User: The target is YjcQ, a bacterial protein, and the binder is a nanobody.

Target sequence: MDNFKIIYKILKSLEKNMGNEEFEIESISAQQLKISYEQWEQLLIMLYDAGYITGIVASQDMEEKFKHIIEPINPSITLRGMEYLASNSFMAKAREVLKMVGDII

Starting nanobody: QVQLVESGGGLVRPGGSLRLSCAASGSISSIVTMGWYRQAPGKQRELVARITNDDYKSYADSVKGRFTISRDNAKNAVYLQMNSLKPEDTAVYYCNAATIGKRLEHYWGQGTQVTVSS

Computed backbone of the complex, before any changes:
């Protein structure tokens, strides 16, 4: 549940800021989301691999278990990501919980 | 902008030790990770060790138990203690810092050569 609440916040922020050249990725940073940098990195890569966001470049050397982000990134939500945000049951539950605790309107 | 200066490379025999240092300067308050990458001739640059601003440390499997990353926040420096060095550790070692703001940015040092040979 906590991961889906974080995913909701990331996708919703990217959706609200489509075309906003003043948008700062720091606003959805690991620190702002209150998660570890490693978790944040893996969630972004997972969203990219699922086709929900673009603007991520991740690499994995032959000896590493996980991919890492080592290039500049500027993530954007895709149409598929907007559909996921709007129609997925985990996203609906995440929205309801976040509204209940006053984290979003 | 972040500037990174490495030092401590050199030539050592197998089984020897080296300590790499990297000092960060400039706009350092936005740094979220610092770490070490290496590149041998004809190979891709690979992660060796990384430390986050909340002190989580990660290592490539090939160096686990032999290399230790650490940080001195007062000096804005990161260190790589390299023990039990092998010829396979021969590479140019690069300091890296990631910053977050409008974008996630990566900054690189110039590199320091480490050569492990008989």
């Amino acid at each position: 549940m906590d991961n889906f609440k974080i995913i909701y916040k990331i996708l919703k922020s990217l959706e609200k800021n489509m075309g906003n050249e003043e948008f700062e990725i720091e606003s959805i940073s690991a620190q702002q989301l209150k998660i570890s940098y490693e978790q944040w990195e893996q969630l972004l890569i997972m969203l990219y691999d699922a086709g929900y966001i673009t603007g991520i470049v991740a690499s994995q050397d032959m000896e590493e278990k996980f991919k890492h982000i080592i290039e500049p990134i500027n993530p954007s939500i895709t149409l598929r990501g907007m559909e996921y945000l709007a129609s997925n049951s985990f996203m609906a539950k995440a929205r309801e919980v976040l509204k209940m605790v006053g984290d979003i309107i | 902008q972040v500037q990174l200066v490495e030092s401590g490379g050199g030539l050592v025999r197998p089984g020897g030790s080296l300590r790499l240092s990297c000092a960060a300067s400039g706009s350092i308050s936005s740094i979220v990770t610092m770490g070490w990458y290496r590149q041998a001739p004809g190979k891709q640059r690979e992660l060796v060790a990384r430390i986050t601003n909340d002190d989580y440390k990660s290592y490539a499997d090939s160096v686990k138990g032999r290399f230790t990353i650490s940080r001195d926040n007062a000096k804005n420096a990161v260190y790589l203690q390299m023990n039990s060095l092998k010829p396979e550790d021969t590479a140019v070692y690069y300091c890296n810092a990631a910053t977050i703001g409008k974008r996630l940015e990566h900054y690189w040092g110039q590199g320091t050569q480490v050569t492990v040979s008989s």

Where is the site?

Model: It spans the target's E21 to Q31, S36 to E41 and D61 to N74, a surface of helices and loops mixing acidic and hydrophobic side chains. All structures and binding outcomes here are computed predictions, not measurements. Numbering is sequential along each chain, not an antibody scheme. Replacements are always in the nanobody, and each mutant is compared with the parent, the best design so far.

User: In CDR3, I100 rests against the target's I25, E26, S29 and W40, while K102 touches E24 and bonds backbone to backbone with I25. Do I100V and K102T increase predicted binding, decrease it or leave it unchanged?

Model: They decrease it. The mutant has no reliable placement on the target. Valine may underfill its site, or the lysine's charge may be missed near the target's glutamates.

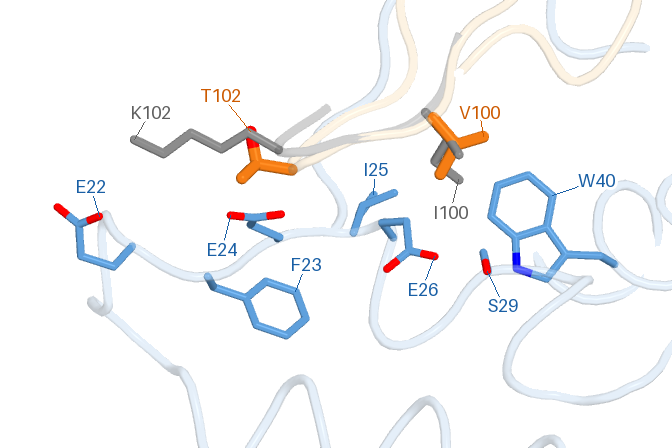
I100V and K102T overlaid on the parent's pose near the target's E24, I25, E26 and W40, with old side chains gray, new ones orange and target residues blue. Each close-up shows one of several predicted models, with close polar atoms joined by dashes; the text counts only contacts that most of the models share.

User: Y56 in CDR2 lies against the target's E38. Tighter or looser after Y56P?

Model: Looser, as predicted, with no dependable binding geometry. Proline restricts the backbone and may distort the loop.

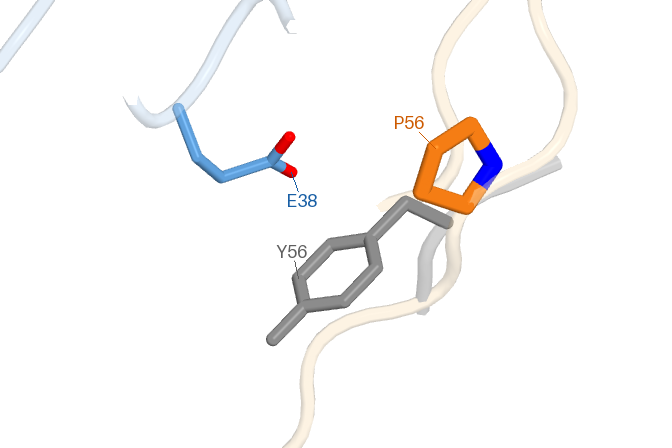
Y56P beside the target's E38.

User: In CDR3, E105 grazes the target's P72, and H106 touches I70 and E71 and hydrogen-bonds to I69's backbone. Is binding preserved with E105D and H106F?

Model: Preserved and improved in the model, so this becomes the parent. D105 still only brushes P72, while F106 covers the target's I69 through P72. A nonpolar ring plausibly suits this largely hydrophobic stretch, though the replacements come together.

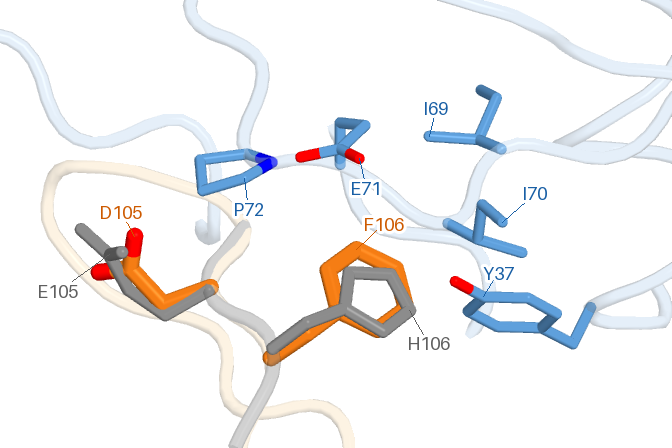
H106F and E105D by the target's Y37 and I69 to P72.

User: S58 in CDR2 hydrogen-bonds to the target's E38. How would you classify S58R?

Model: Predicted binding increases, and the replacement is kept. R58 forms a salt bridge with the target's E64 and both touches and hydrogen-bonds to H68. A long, positive side chain seems well matched to this acidic area.

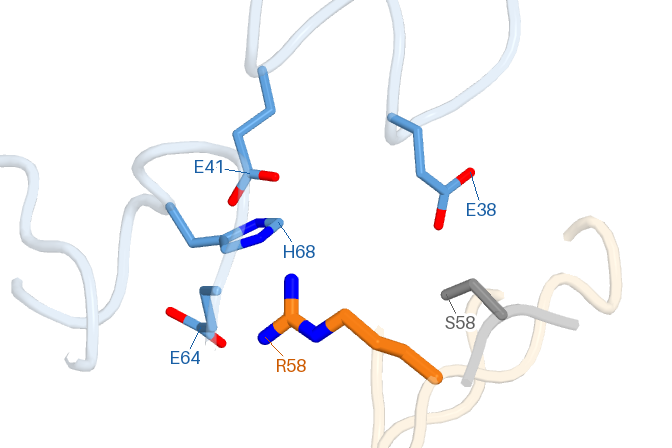
S58R among the target's E38, E41, E64 and H68.

User: Y56 still touches the target's E38, and A98 in CDR3 has no lasting contact. Tighter or looser with Y56G and A98G?

Model: Tighter by prediction, and both carry forward. G56 hardly meets E38 and G98 makes no steady contact, but the binder's K102 shifts to lie against the target's E22 and bond to E24's backbone. Glycine may let either loop settle better. The tyrosine looks dispensable, which points to backbone strain as proline's problem.

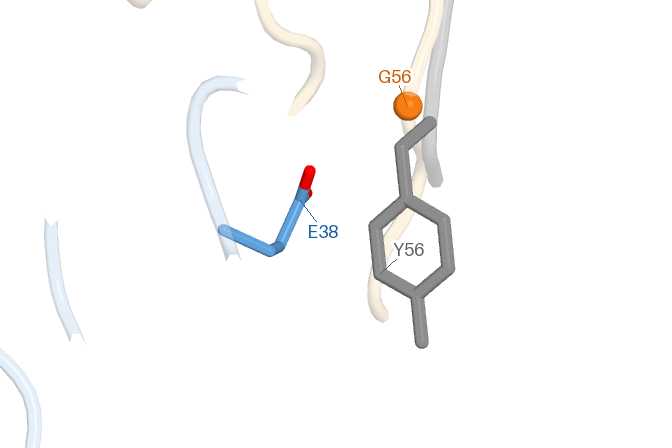
Y56G beside the target's E38.

User: In CDR3, N96 has no stable contact and R103 touches the target's N74. Is binding preserved with N96H and R103I?

Model: Preserved and predicted to improve, giving a new parent. H96 reaches the target's I70 and hydrogen-bonds to its backbone, while I103 stays against N74. The added contact may explain the gain, but neither replacement is isolated.

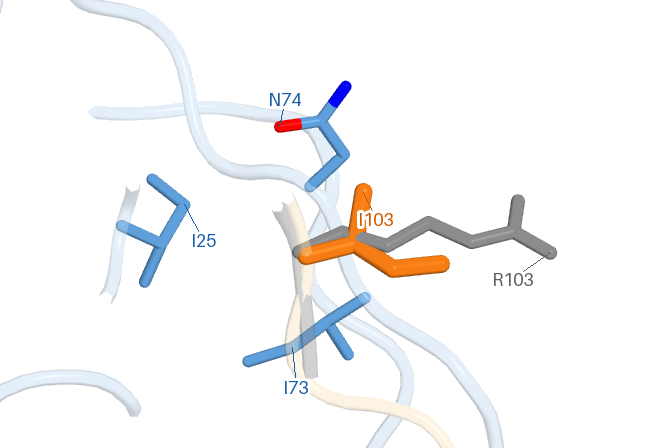
R103I near the target's I25, I73 and N74.

User: R58 now pairs with the target's E38 and E64 and touches H68, and F106 covers I69 through P72. What is the effect of R58T with F106D?

Model: A large predicted decrease, with no credible pose. Threonine cannot make the salt bridges, and aspartate brings negative charge beside the target's E71. Either could be costly.

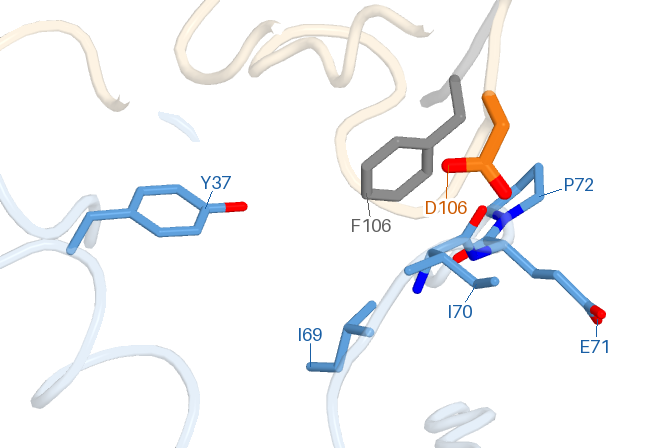
F106D overlaid on the parent's pose by the target's I69 to P72.

User: R50 in CDR2 leans on the target's Y37 and forms salt bridges with E38 and E41. Tighter or looser after R50L?

Model: Much looser in the model, which cannot place the mutant reliably. Leucine probably leaves those glutamates without a key charged partner.

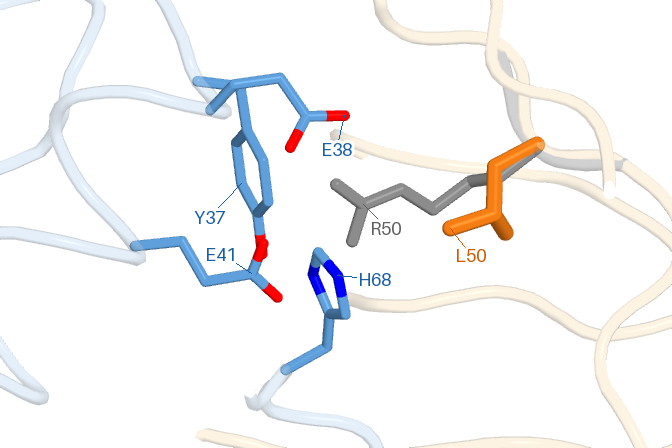
R50L overlaid on the parent's pose near the target's Y37, E38 and E41.

User: I103 sits against the target's N74. Is binding preserved in the I103L mutant?

Model: No, predicted binding is reduced. L103 still touches N74, but the binder's K102 loses its backbone bond to the target's E24. Isoleucine's branching near the backbone may help hold the loop's shape.

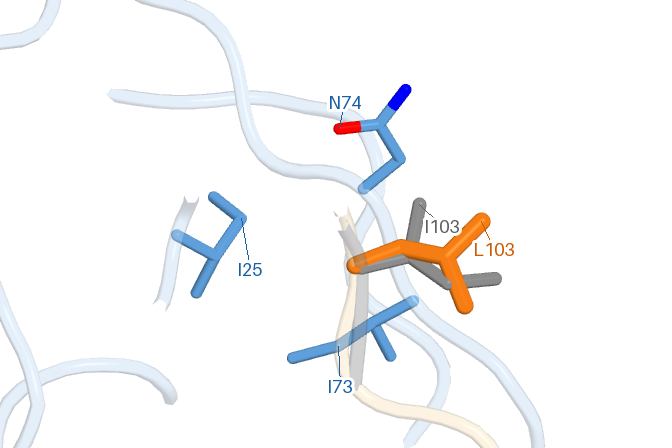
I103L near the target's I25, I73 and N74.

User: L104 in CDR3 nestles against the target's W40 and I73 and shares a backbone hydrogen bond with I73. How does L104F classify?

Model: As a large decrease in computed binding. F104 keeps those contacts and adds the target's Y37 and I69, yet K102's bond to E24 disappears. The bulkier ring may push CDR3 out of position, so extra contact need not mean a better fit.

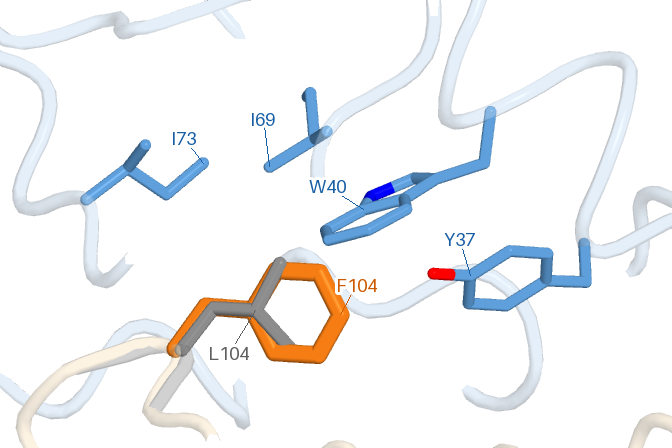
L104F among the target's Y37, W40, I69 and I73.

User: T33 in CDR1 touches the target's Y37, and F106 spans I69 through P72. Tighter or looser with T33N and F106L?

Model: Looser, the model predicts. N33 hydrogen-bonds to the target's Y37 and E71, but L106 retains only E71, and the binder's H96 loses its bond to I70. The new polar contacts apparently do not make up for the lost coverage.

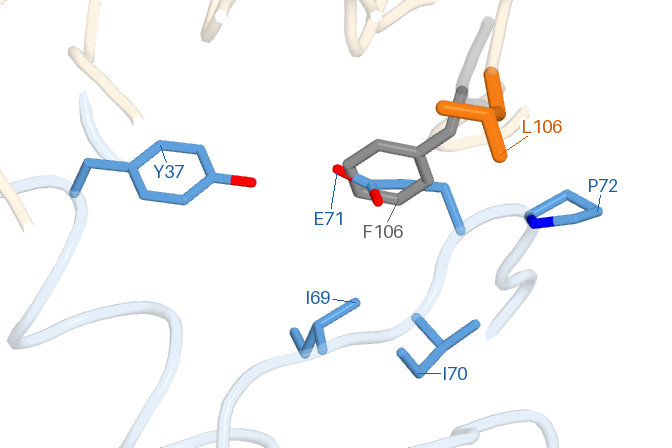
F106L by the target's Y37 and I69 to P72.

User: H96 holds the target's I70, and I100 lies against I25, E26, S29 and W40. Does binding survive H96W with I100N?

Model: No, it is predicted to fall sharply, and the pose becomes uncertain. Tryptophan may crowd I70, or asparagine may be too polar beside I25 and W40.

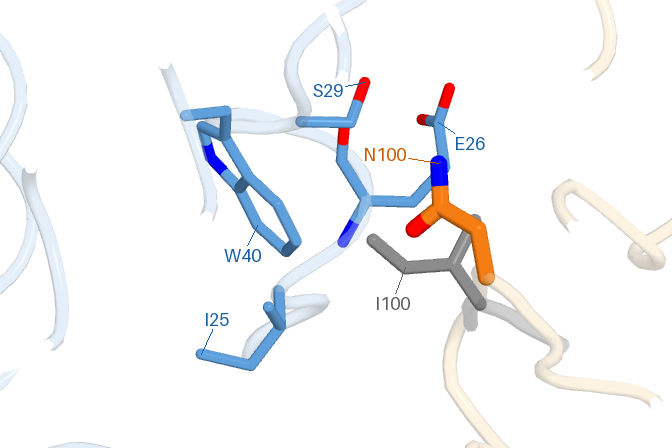
I100N overlaid on the parent's pose near the target's I25, E26, S29 and W40.

User: R50 pairs with the target's E38 and E41, and L104 meets W40 and I73. How would you classify R50G with L104W?

Model: Predicted binding decreases greatly, with no trustworthy placement. Losing the charge and adding bulk each echo an earlier single replacement, so both may contribute.

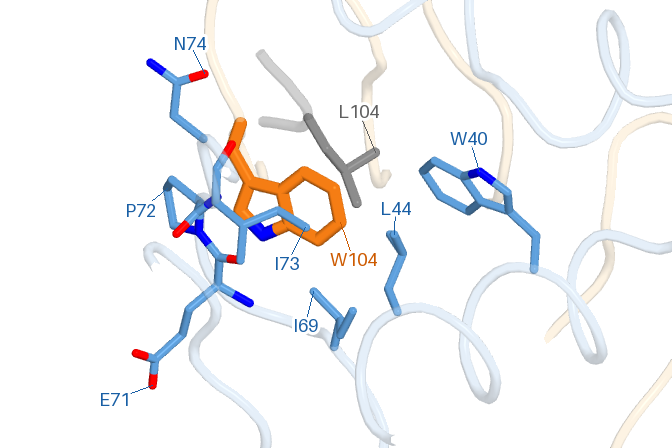
L104W overlaid on the parent's pose near the target's W40, L44, I69 and I73.

User: Take T33, against the target's Y37, and F106, along I69 to P72. Tighter or looser with T33V and F106H?

Model: Far looser by prediction. V33 keeps its contact, and H106 covers the same stretch while bonding to E71's backbone. However, the binder's R58 lets go of the target's H68, and H96 loses its bond to I70, suggesting a shifted interface.

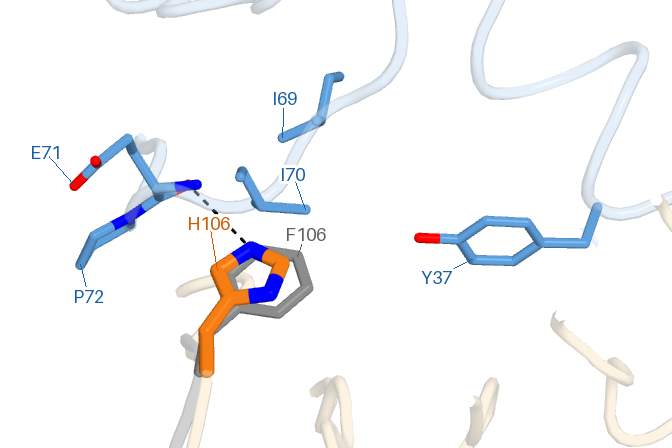
F106H by the target's Y37 and I69 to P72.

User: With R50 bridging the target's E38 and E41, and F106 on I69 to P72, is binding preserved after R50K and F106L?

Model: No, modelled binding is greatly reduced, and no clear pose emerges. Lysine keeps the charge but lacks arginine's broad, flat hydrogen-bonding tip, and leucine may again cover too little.

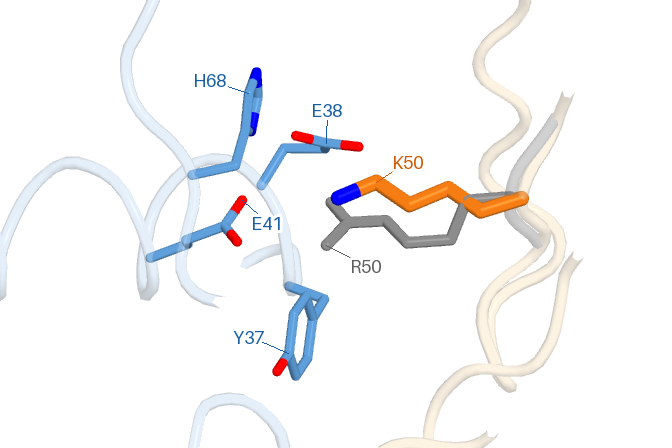
R50K overlaid on the parent's pose near the target's Y37, E38 and E41.

User: I100 contacts the target's I25, E26, S29 and W40, and G101 bonds through its backbone to I25 and E26. What is the effect of I100T with G101V?

Model: A large decrease is predicted. T100 touches I25 and hydrogen-bonds to E26, but no longer reaches S29 or W40. V101 keeps the backbone bonds, while K102 loses its bond to E24. Poorer hydrophobic filling or a strained turn could be responsible.

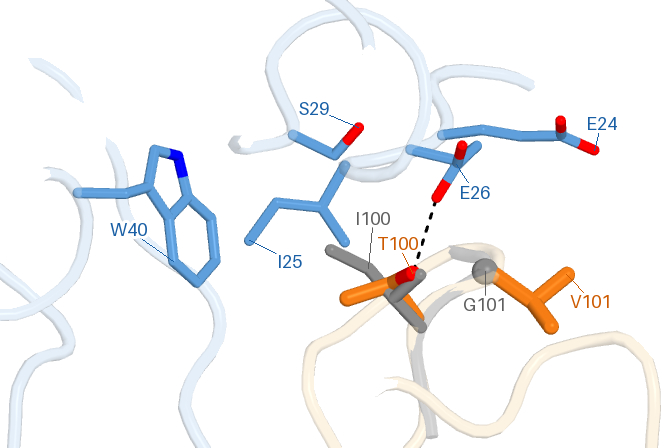
I100T and G101V near the target's E24, I25, E26, S29 and W40.

User: D105 touches the target's P72, and F106 lies along I69 to P72. Tighter or looser with D105F and F106M?

Model: Much looser in the prediction. F105 finds no steady partner, while M106 reaches the same residues as phenylalanine. Contacts explain little here, though an exposed ring or a more flexible side chain might be costly.

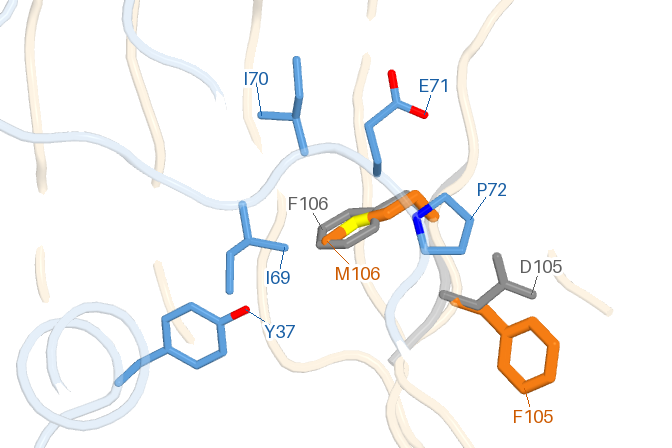
F106M and D105F by the target's Y37 and I69 to P72.

User: F106 covers the target's I69 through P72. Is binding preserved with F106H alone?

Model: No, predicted binding drops steeply. H106 keeps the coverage and bonds to E71's backbone, but the binder's H96 leaves I70 and R58 loses its hydrogen bond to H68. This isolates phenylalanine's advantage, probably its nonpolar ring, and suggests it drove the gain seen with E105D.

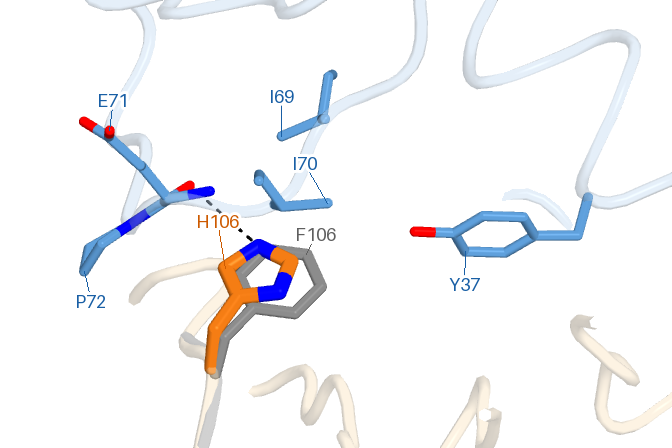
F106H by the target's Y37 and I69 to P72.

User: R50 engages the target's Y37, E38 and E41, and I103 touches N74. How do R50K and I103T classify together?

Model: Predicted binding decreases. T103 still touches N74, but K50 holds no steady contact. Positive charge alone seems insufficient there, though I103T may share the blame.

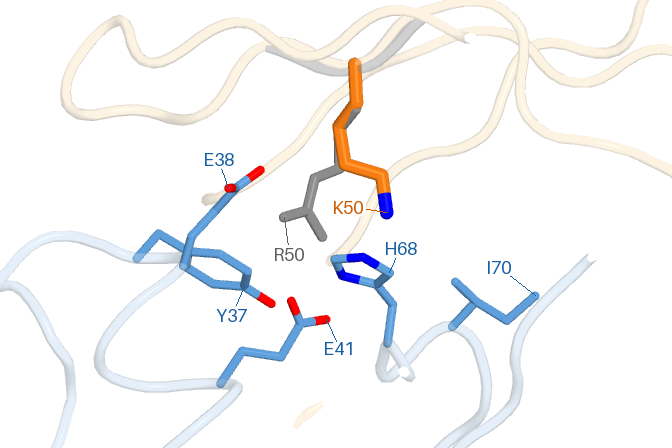
R50K near the target's Y37, E38, E41 and H68.

User: Which design is best overall?

Model: The parent carrying Y56G, S58R, N96H, A98G, R103I, E105D and H106F. It has a confidently modelled interface and is predicted to bind far better than the start.

Final sequence: QVQLVESGGGLVRPGGSLRLSCAASGSISSIVTMGWYRQAPGKQRELVARITNDDGKRYADSVKGRFTISRDNAKNAVYLQMNSLKPEDTAVYYCHAGTIGKILDFYWGQGTQVTVSS

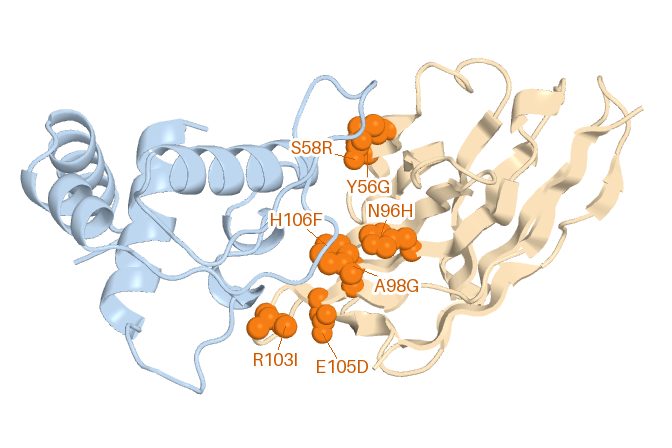
The final complex, with the target pale blue, the binder pale orange and side chains that differ from the start as orange spheres.

User: What does this target want from a binder?

Model: The predictions favor arginines at binder positions 50 and 58, facing the target's E38, E41 and E64, with V32, T33 and T52 resting on the target's Y37. In CDR3 they favor phenylalanine at 106 over the target's I69 to P72, leucine at 104 against W40 and I73, and isoleucine at 103 beside N74. The best design also uses H96 at the target's I70, I100 against I25 and W40, and backbone bonds from G101, K102 and L104, although those contributions are not isolated.

The predictions argue against proline at 56, aromatic bulk at 104, histidine at 106 and giving up arginine at 50. Smaller or polar residues at 100 also fare poorly, though always alongside another replacement. Throughout, a new contact is a poor bargain if it disturbs the surrounding fit.